Student: One lysine, on a strand of glutamate 5-kinase from Acinetobacter sp. Ver3, meets both oily and acidic side chains of a 70-residue minibinder.

The target: MKNKIQSKLAKALDSKLIDATHPFSCTRIISSGRWNPIAGQYENQETETYTGRGILFGNYLKDLSKPSDYLVDDCKSIVLQNEVTAEPKIGDVWGTPKGDFRVINVSPDAADATWLVQIRKVTV

The starting binder: SEEREEYEKLVKAFKVFLEILVEEVKENPKDKEAVDAIKAFMDRLLKFFSDILDSAEAESIYNSFMRRVQ

Structure prediction before any mutation:
Amino acid sequence: MKNKIQSKLAKALDSKLIDATHPFSCTRIISSGRWNPIAGQYENQETETYTGRGILFGNYLKDLSKPSDYLVDDCKSIVLQNEVTAEPKIGDVWGTPKGDFRVINVSPDAADATWLVQIRKVTV
Amino acid sequence: SEEREEYEKLVKAFKVFLEILVEEVKENPKDKEAVDAIKAFMDRLLKFFSDILDSAEAESIYNSFMRRVQ
Repeated sequence: MKNKIQSKLAKALDSKLIDATHPFSCTRIISSGRWNPIAGQYENQETETYTGRGILFGNYLKDLSKPSDYLVDDCKSIVLQNEVTAEPKIGDVWGTPKGDFRVINVSPDAADATWLVQIRKVTV
Repeated sequence: SEEREEYEKLVKAFKVFLEILVEEVKENPKDKEAVDAIKAFMDRLLKFFSDILDSAEAESIYNSFMRRVQ
């Protein structure tokens, strides 16, 4: 059931929904070594990289009640679980065609086929 | 307009997701656990899209698809 739903959704993202589908990538810091104040960076930083795609840019309507952690430029995103090579986590930064967005919230759907995500444009 | 075009892409996405879910129910109507999970996913999609689409429009779309899985 889950695999059939994911396969059909992936086909739709390649066809009927291609104009609404966007790729993203994330490099997550797993651990950092000591802070080096001279270099202004951490030593021995370890990272994990994952990619995916989905419907990324659902803008919230201005007149609706919103989650408690919400900004006007936040977006709602739907991405396929089997196309994302790691579970998205709060704080991850997604590189997208429209710039960088931070993951604010993430949850699975009831069929465990997609991640339902709130993202926020990174400024500065 | 660009804003209207983006809105219509979201409406289309909602309908395509619902169509796929309805067809999956019709292919496996006797699998109660799967049918219940798919209906819950349709409910979750309604809540999700109600924040980014007009709520009355989202509910109208949802009702037309849910009727097909009664």

How do they fit together?

Tutor: That lysine is target K76, which meets F48, D51 and I52 on the binder's second helix. The first helix lies along target I5, K8, L9 and L17. All structures and binding effects here are computed, not measured, and may be mistaken.

Student: In the first round, how would you describe the impact of F17L+I52L on binding?

Tutor: Negligible, the prediction suggests. The smaller binder L17 keeps target L9 but loses target L17 and I78, while binder L52 trades target Y60 for F57. Losses and gains may cancel, and the starting design stays.

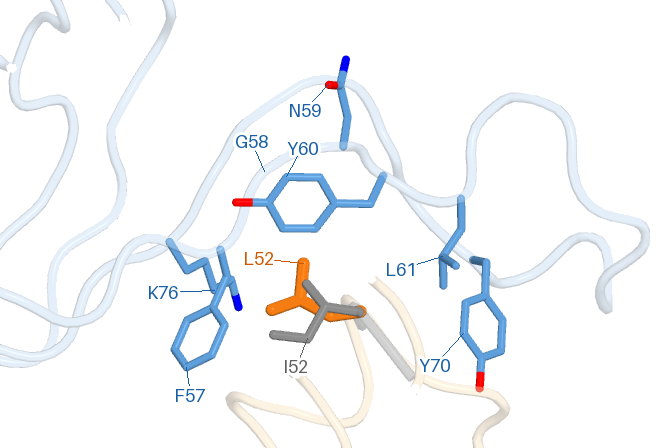
Binder I52L, with the old side chain gray and the new orange, near target F57, Y60 and K76 in blue. Here and below, any dashes link polar atoms that lie close in one sampled model; the text goes by what most predictions agree on, which may be fewer bonds.

Student: Is the L10Y variant a weaker or stronger partner for the target?

Tutor: Stronger, as modelled. Leucine only grazes the target loop at F57 and G58. Tyrosine rests against F57 and hydrogen-bonds to the G58 backbone, so a ring with a polar tip seems to suit this loop. L10Y is carried forward.

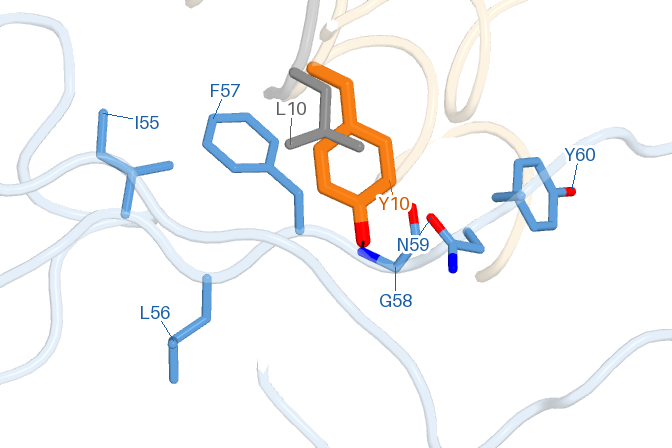
Binder L10Y beside target F57 and G58.

Student: What is the expected binding outcome of I20Q+I52T?

Tutor: Probably diminished binding. Glutamine still lies against target K8 and L9, but threonine loses target F57 and scarcely reaches K76. Both substitutions make oily contacts more polar, and either could be responsible.

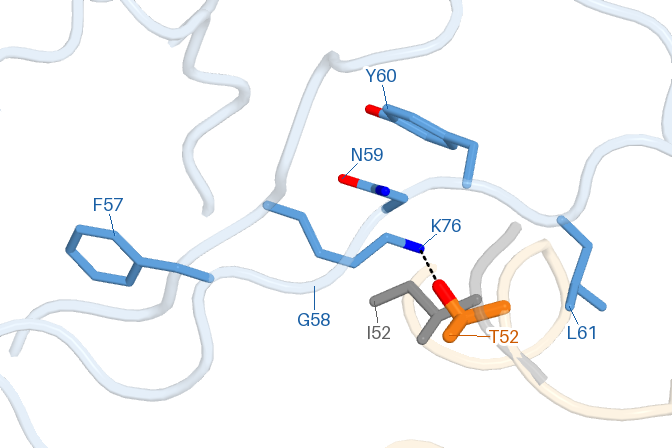
Binder I52T near target F57, L61 and K76.

Student: How does I20L+F48I affect binding?

Tutor: Very negatively, by prediction, with no reliable bound arrangement. Binder F48 normally spans target F57, K76, S77, I78 and L116. Isoleucine may be too small for that surface, though the change at binder I20 could also matter.

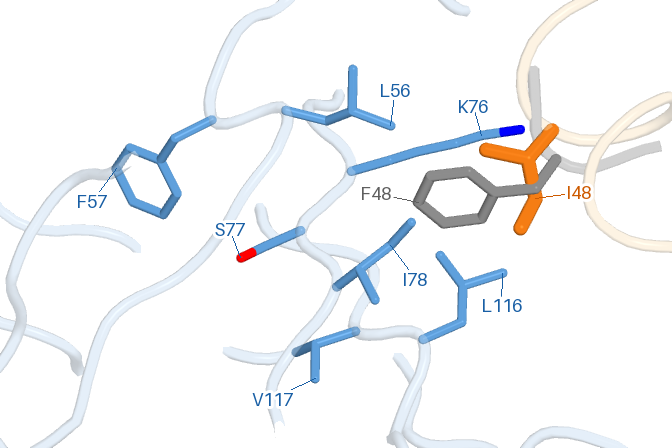
Binder F48I facing target K76, I78 and L116.

Student: Does F17P+L21I make a weaker or stronger partner?

Tutor: Far weaker, it is predicted, and the binder cannot be placed with confidence. Proline may distort the first helix while removing a ring that touches target L9, L17, I55 and I78. The effect of L21I, beside target I5, cannot be separated.

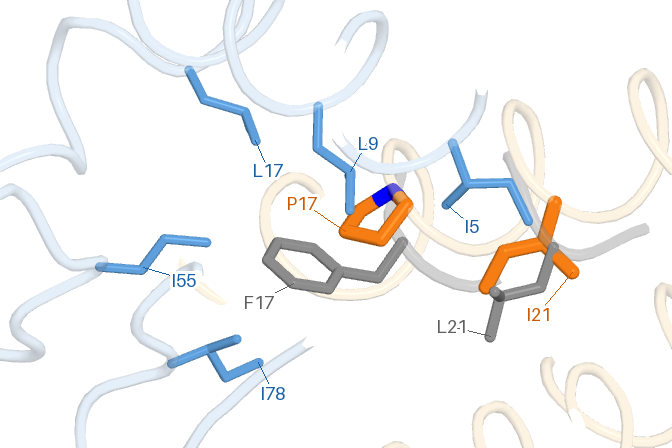
Binder F17P+L21I near target I5, L9 and I78.

Student: What should we expect from Y10I?

Tutor: Probably unchanged binding. Isoleucine keeps the contact with target F57 but lacks the hydrogen bond to G58, which suggests that packing matters more than that bond. The best design so far keeps its tyrosine.

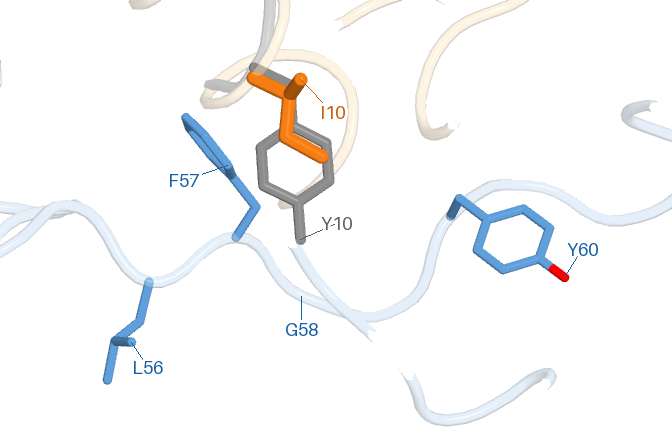
Binder Y10I beside target F57 and G58.

Student: What impact does E27F+I38Y have?

Tutor: A negative one, in the predictions. Binder Y38 gains a hydrogen bond to the backbone of target M1, plus contacts with I5 and A111. But binder F27 cannot keep the salt bridge to target K8, and binder L21 leaves target I5. Those losses may outweigh the gains.

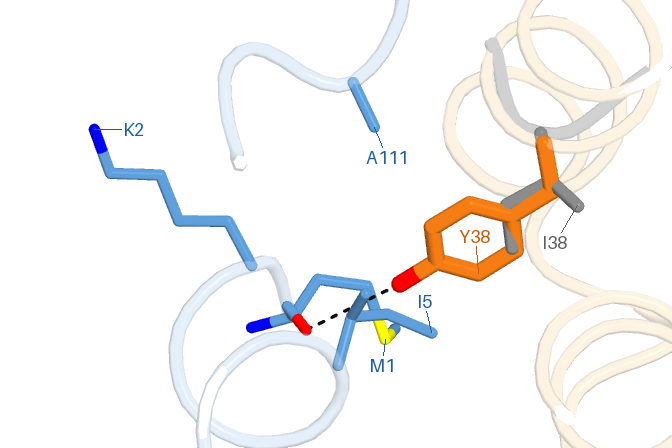
Binder I38Y near target M1, I5 and A111.

Student: Is A13L+L21Q weaker or stronger?

Tutor: Much weaker, as computed, with no trustworthy structure to inspect. Leucine might crowd the space by target L17 and F57, or glutamine might be too polar for target I5.

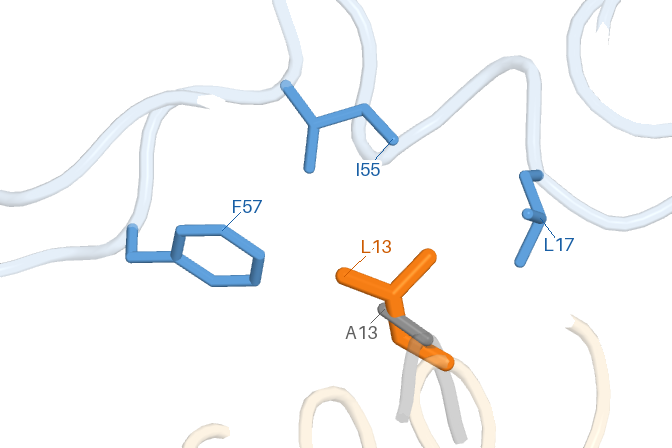
Binder A13L facing target L17, I55 and F57.

Student: What is the predicted outcome of E24N?

Tutor: Probably reduced binding. Binder E24 lies along target M1, K4 and I5 and forms a salt bridge with K8. The shorter, neutral asparagine retains only I5, so reach and negative charge both seem useful here.

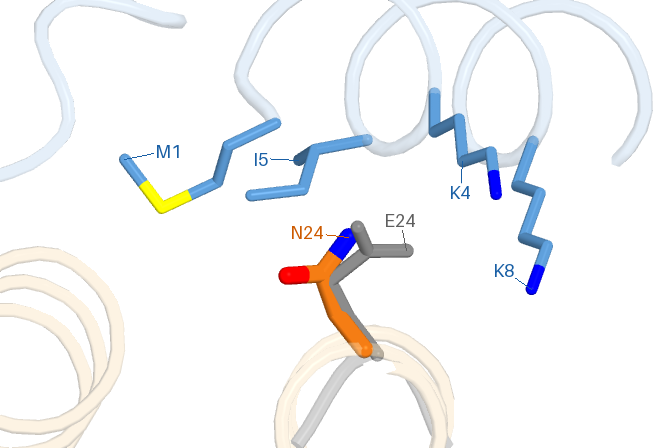
Binder E24N beside target M1, K4, I5 and K8.

Student: How would you describe the effect of E23S?

Tutor: Negligible, as modelled. Glutamate hardly meets target K8, whereas serine hydrogen-bonds to it. Such a bond may gain little over bonding to water, and the substitution is not kept.

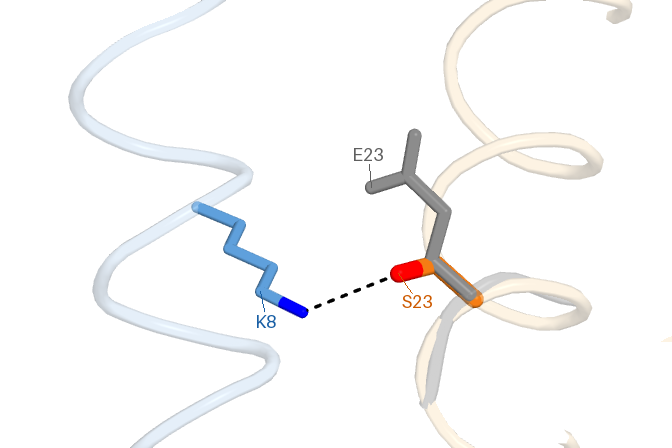
Binder E23S beside target K8.

Student: Is the Y7E+F41R variant a weaker or stronger partner?

Tutor: Far weaker, by prediction, and no convincing complex emerges. Binder Y7 has no consistent target contact, while F41 rests on target D109. Arginine might seem a match for that aspartate, but the spot may prefer an uncharged ring. Y7E could also unsettle the binder itself.

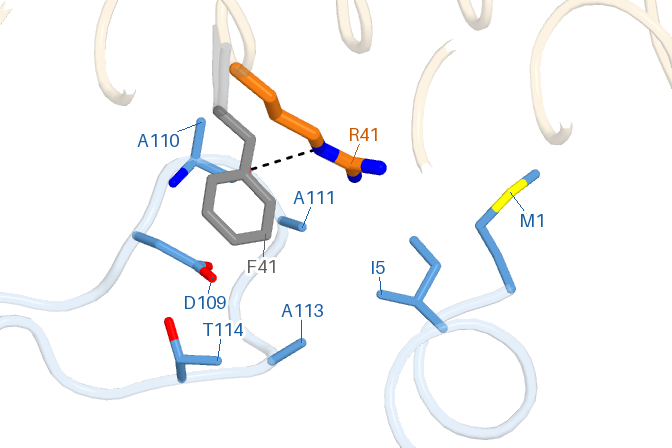
Binder F41R near target D109, A110 and A111.

Student: What binding outcome is expected for E3S+A13V?

Tutor: Probably improved binding. Binder position 3 makes no lasting contact either way. Valine keeps target L17 and exchanges F57 for I55 and L56. Binder K9 gains target D19, while binder Y10 shifts to target L56, giving up F57 and the G58 bond. A snugger hydrophobic fit is plausible, though valine is not tested alone. Both substitutions are carried forward.

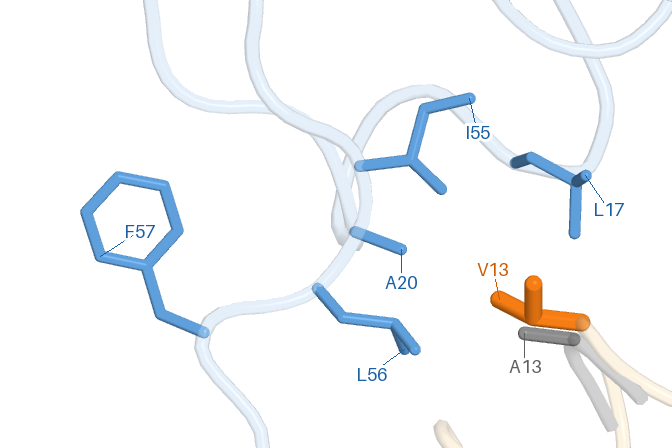
Binder A13V facing target L17, I55 and L56.

Student: What is the impact of F41P?

Tutor: Strongly negative, the prediction says. The ring on target D109 and A111 gives way to a proline touching A110 and A111. That modest shift hardly explains so large a drop, but proline may also disrupt the second helix.

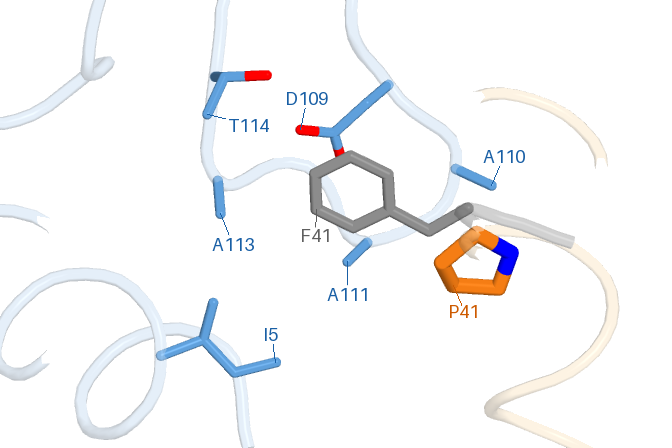
Binder F41P near target D109, A110 and A111.

Student: Does F17W+L21H give a weaker or stronger partner?

Tutor: Weaker, as computed. Tryptophan adds target L13, L17, L80 and T114 to the old contacts, and histidine keeps target I5 while hydrogen-bonding to D112. These gains do not explain the result; crowding or burial of a polar group might.

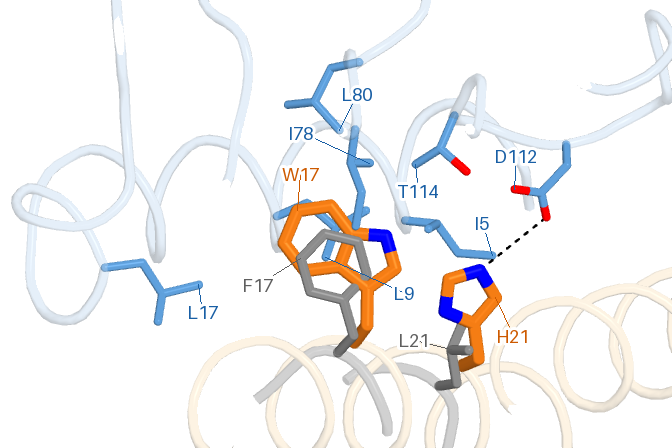
Binder F17W+L21H near target I5, L9, I78 and D112.

Student: What is expected of V16Y+S50L?

Tutor: Probably no change in binding. Tyrosine touches target K16 and L17 just as valine does, and binder position 50 goes from brushing target L64 to no regular contact. The added bulk seems to find little to hold, and neither is kept.

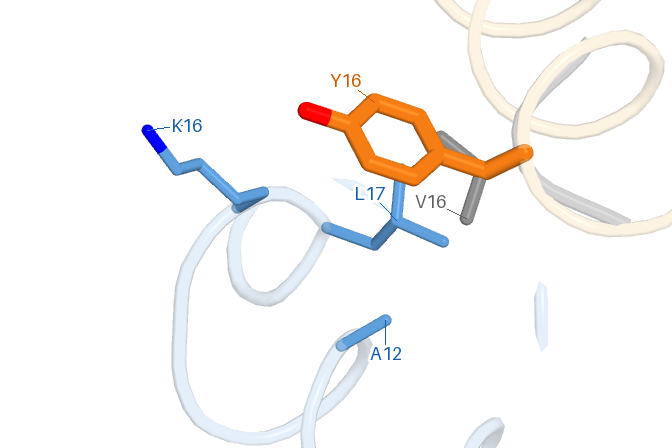
Binder V16Y beside target K16 and L17.

Student: How would you describe the impact of I52M+D54P?

Tutor: Positive, according to the predictions. Methionine keeps target G58 and K76 but loses N59, and proline, like aspartate, only skims target L61. Elsewhere, binder E6 and K9 gain target N59 and L56, respectively. Flexible methionine may fit better, or proline may steady the binder's loop. Both join the best design so far.

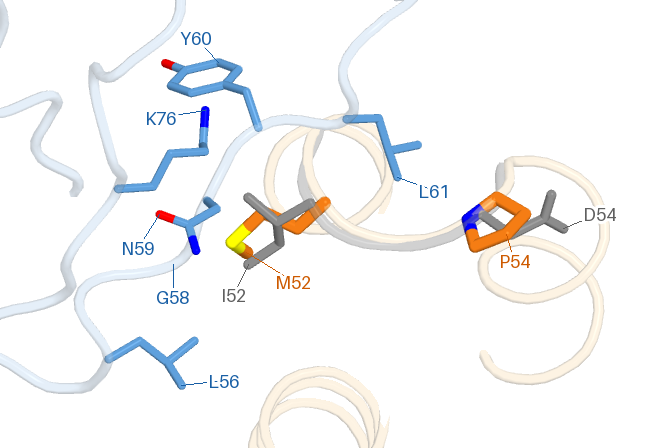
Binder I52M+D54P near target G58, L61 and K76.

Student: Is E24R+A37F a weaker or stronger partner?

Tutor: Weaker, as modelled. Arginine preserves the packing on target M1, K4 and I5 but loses the salt bridge to K8. Binder F37 reaches target M1 as binder A34 loses it. Together with E24N, this suggests that the target's lysines favor an acid here.

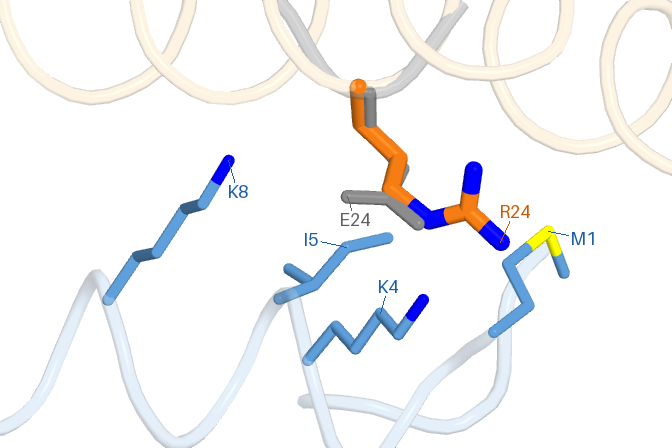
Binder E24R beside target K4 and K8.

Student: What is the expected binding outcome of R44W+D51W?

Tutor: Probably greatly diminished binding. Both tryptophans find contacts, but binder R44's hydrogen bond to target S107 and binder D51's salt bridge to target K76 disappear. Bulk apparently cannot replace those polar pairings, though the share of each is unknown.

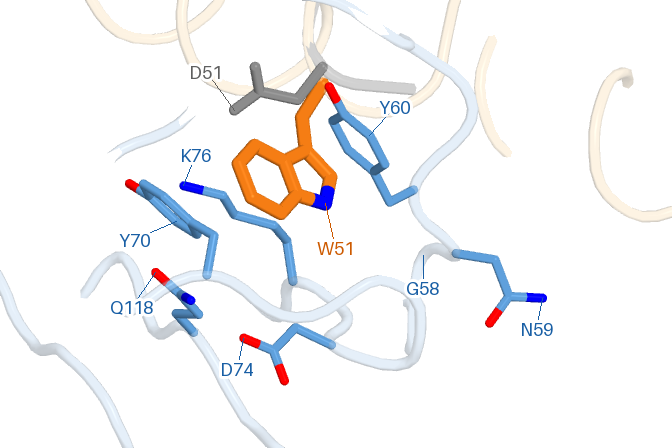
Binder D51W near target Y60, Y70 and K76.

Student: Which design comes out best overall?

Tutor: The one carrying E3S+L10Y+A13V+I52M+D54P. It is predicted to bind far better than the start, with a confidently modelled interface.

Its sequence: SESREEYEKYVKVFKVFLEILVEEVKENPKDKEAVDAIKAFMDRLLKFFSDMLPSAEAESIYNSFMRRVQ

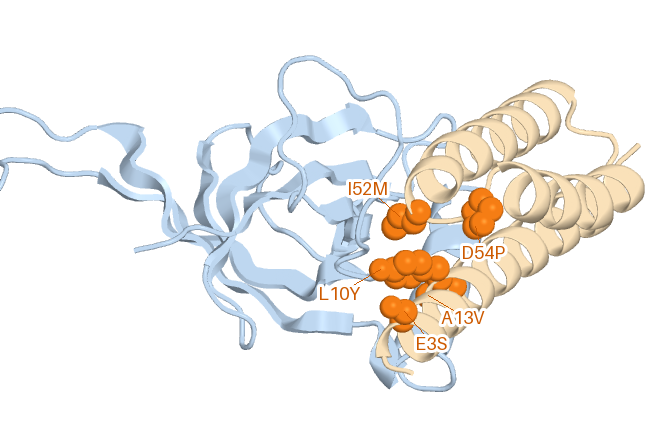
The whole final complex, with the target pale blue, the binder pale orange and side chains that differ from the start as orange spheres.

Student: So what does this target want from a binder?

Tutor: The predictions favor a hydrophobic core: binder F17 and F48 around target I78, binder I20 and L21 against target L9 and I5, and binder F41 on target D109. Much of that evidence comes from paired substitutions. Along the target loop from L56 to L61, they favor tyrosine or isoleucine at binder position 10, valine at 13, and M52 together with P54.

Around that core, they favor acids facing lysines, with binder E24 and E27 at target K8 and binder D51 at target K76, as well as binder R44 bonding to target S107. They argue against proline inside the helices, polar replacements in the core, and large aromatic rings that add contacts at the cost of salt bridges.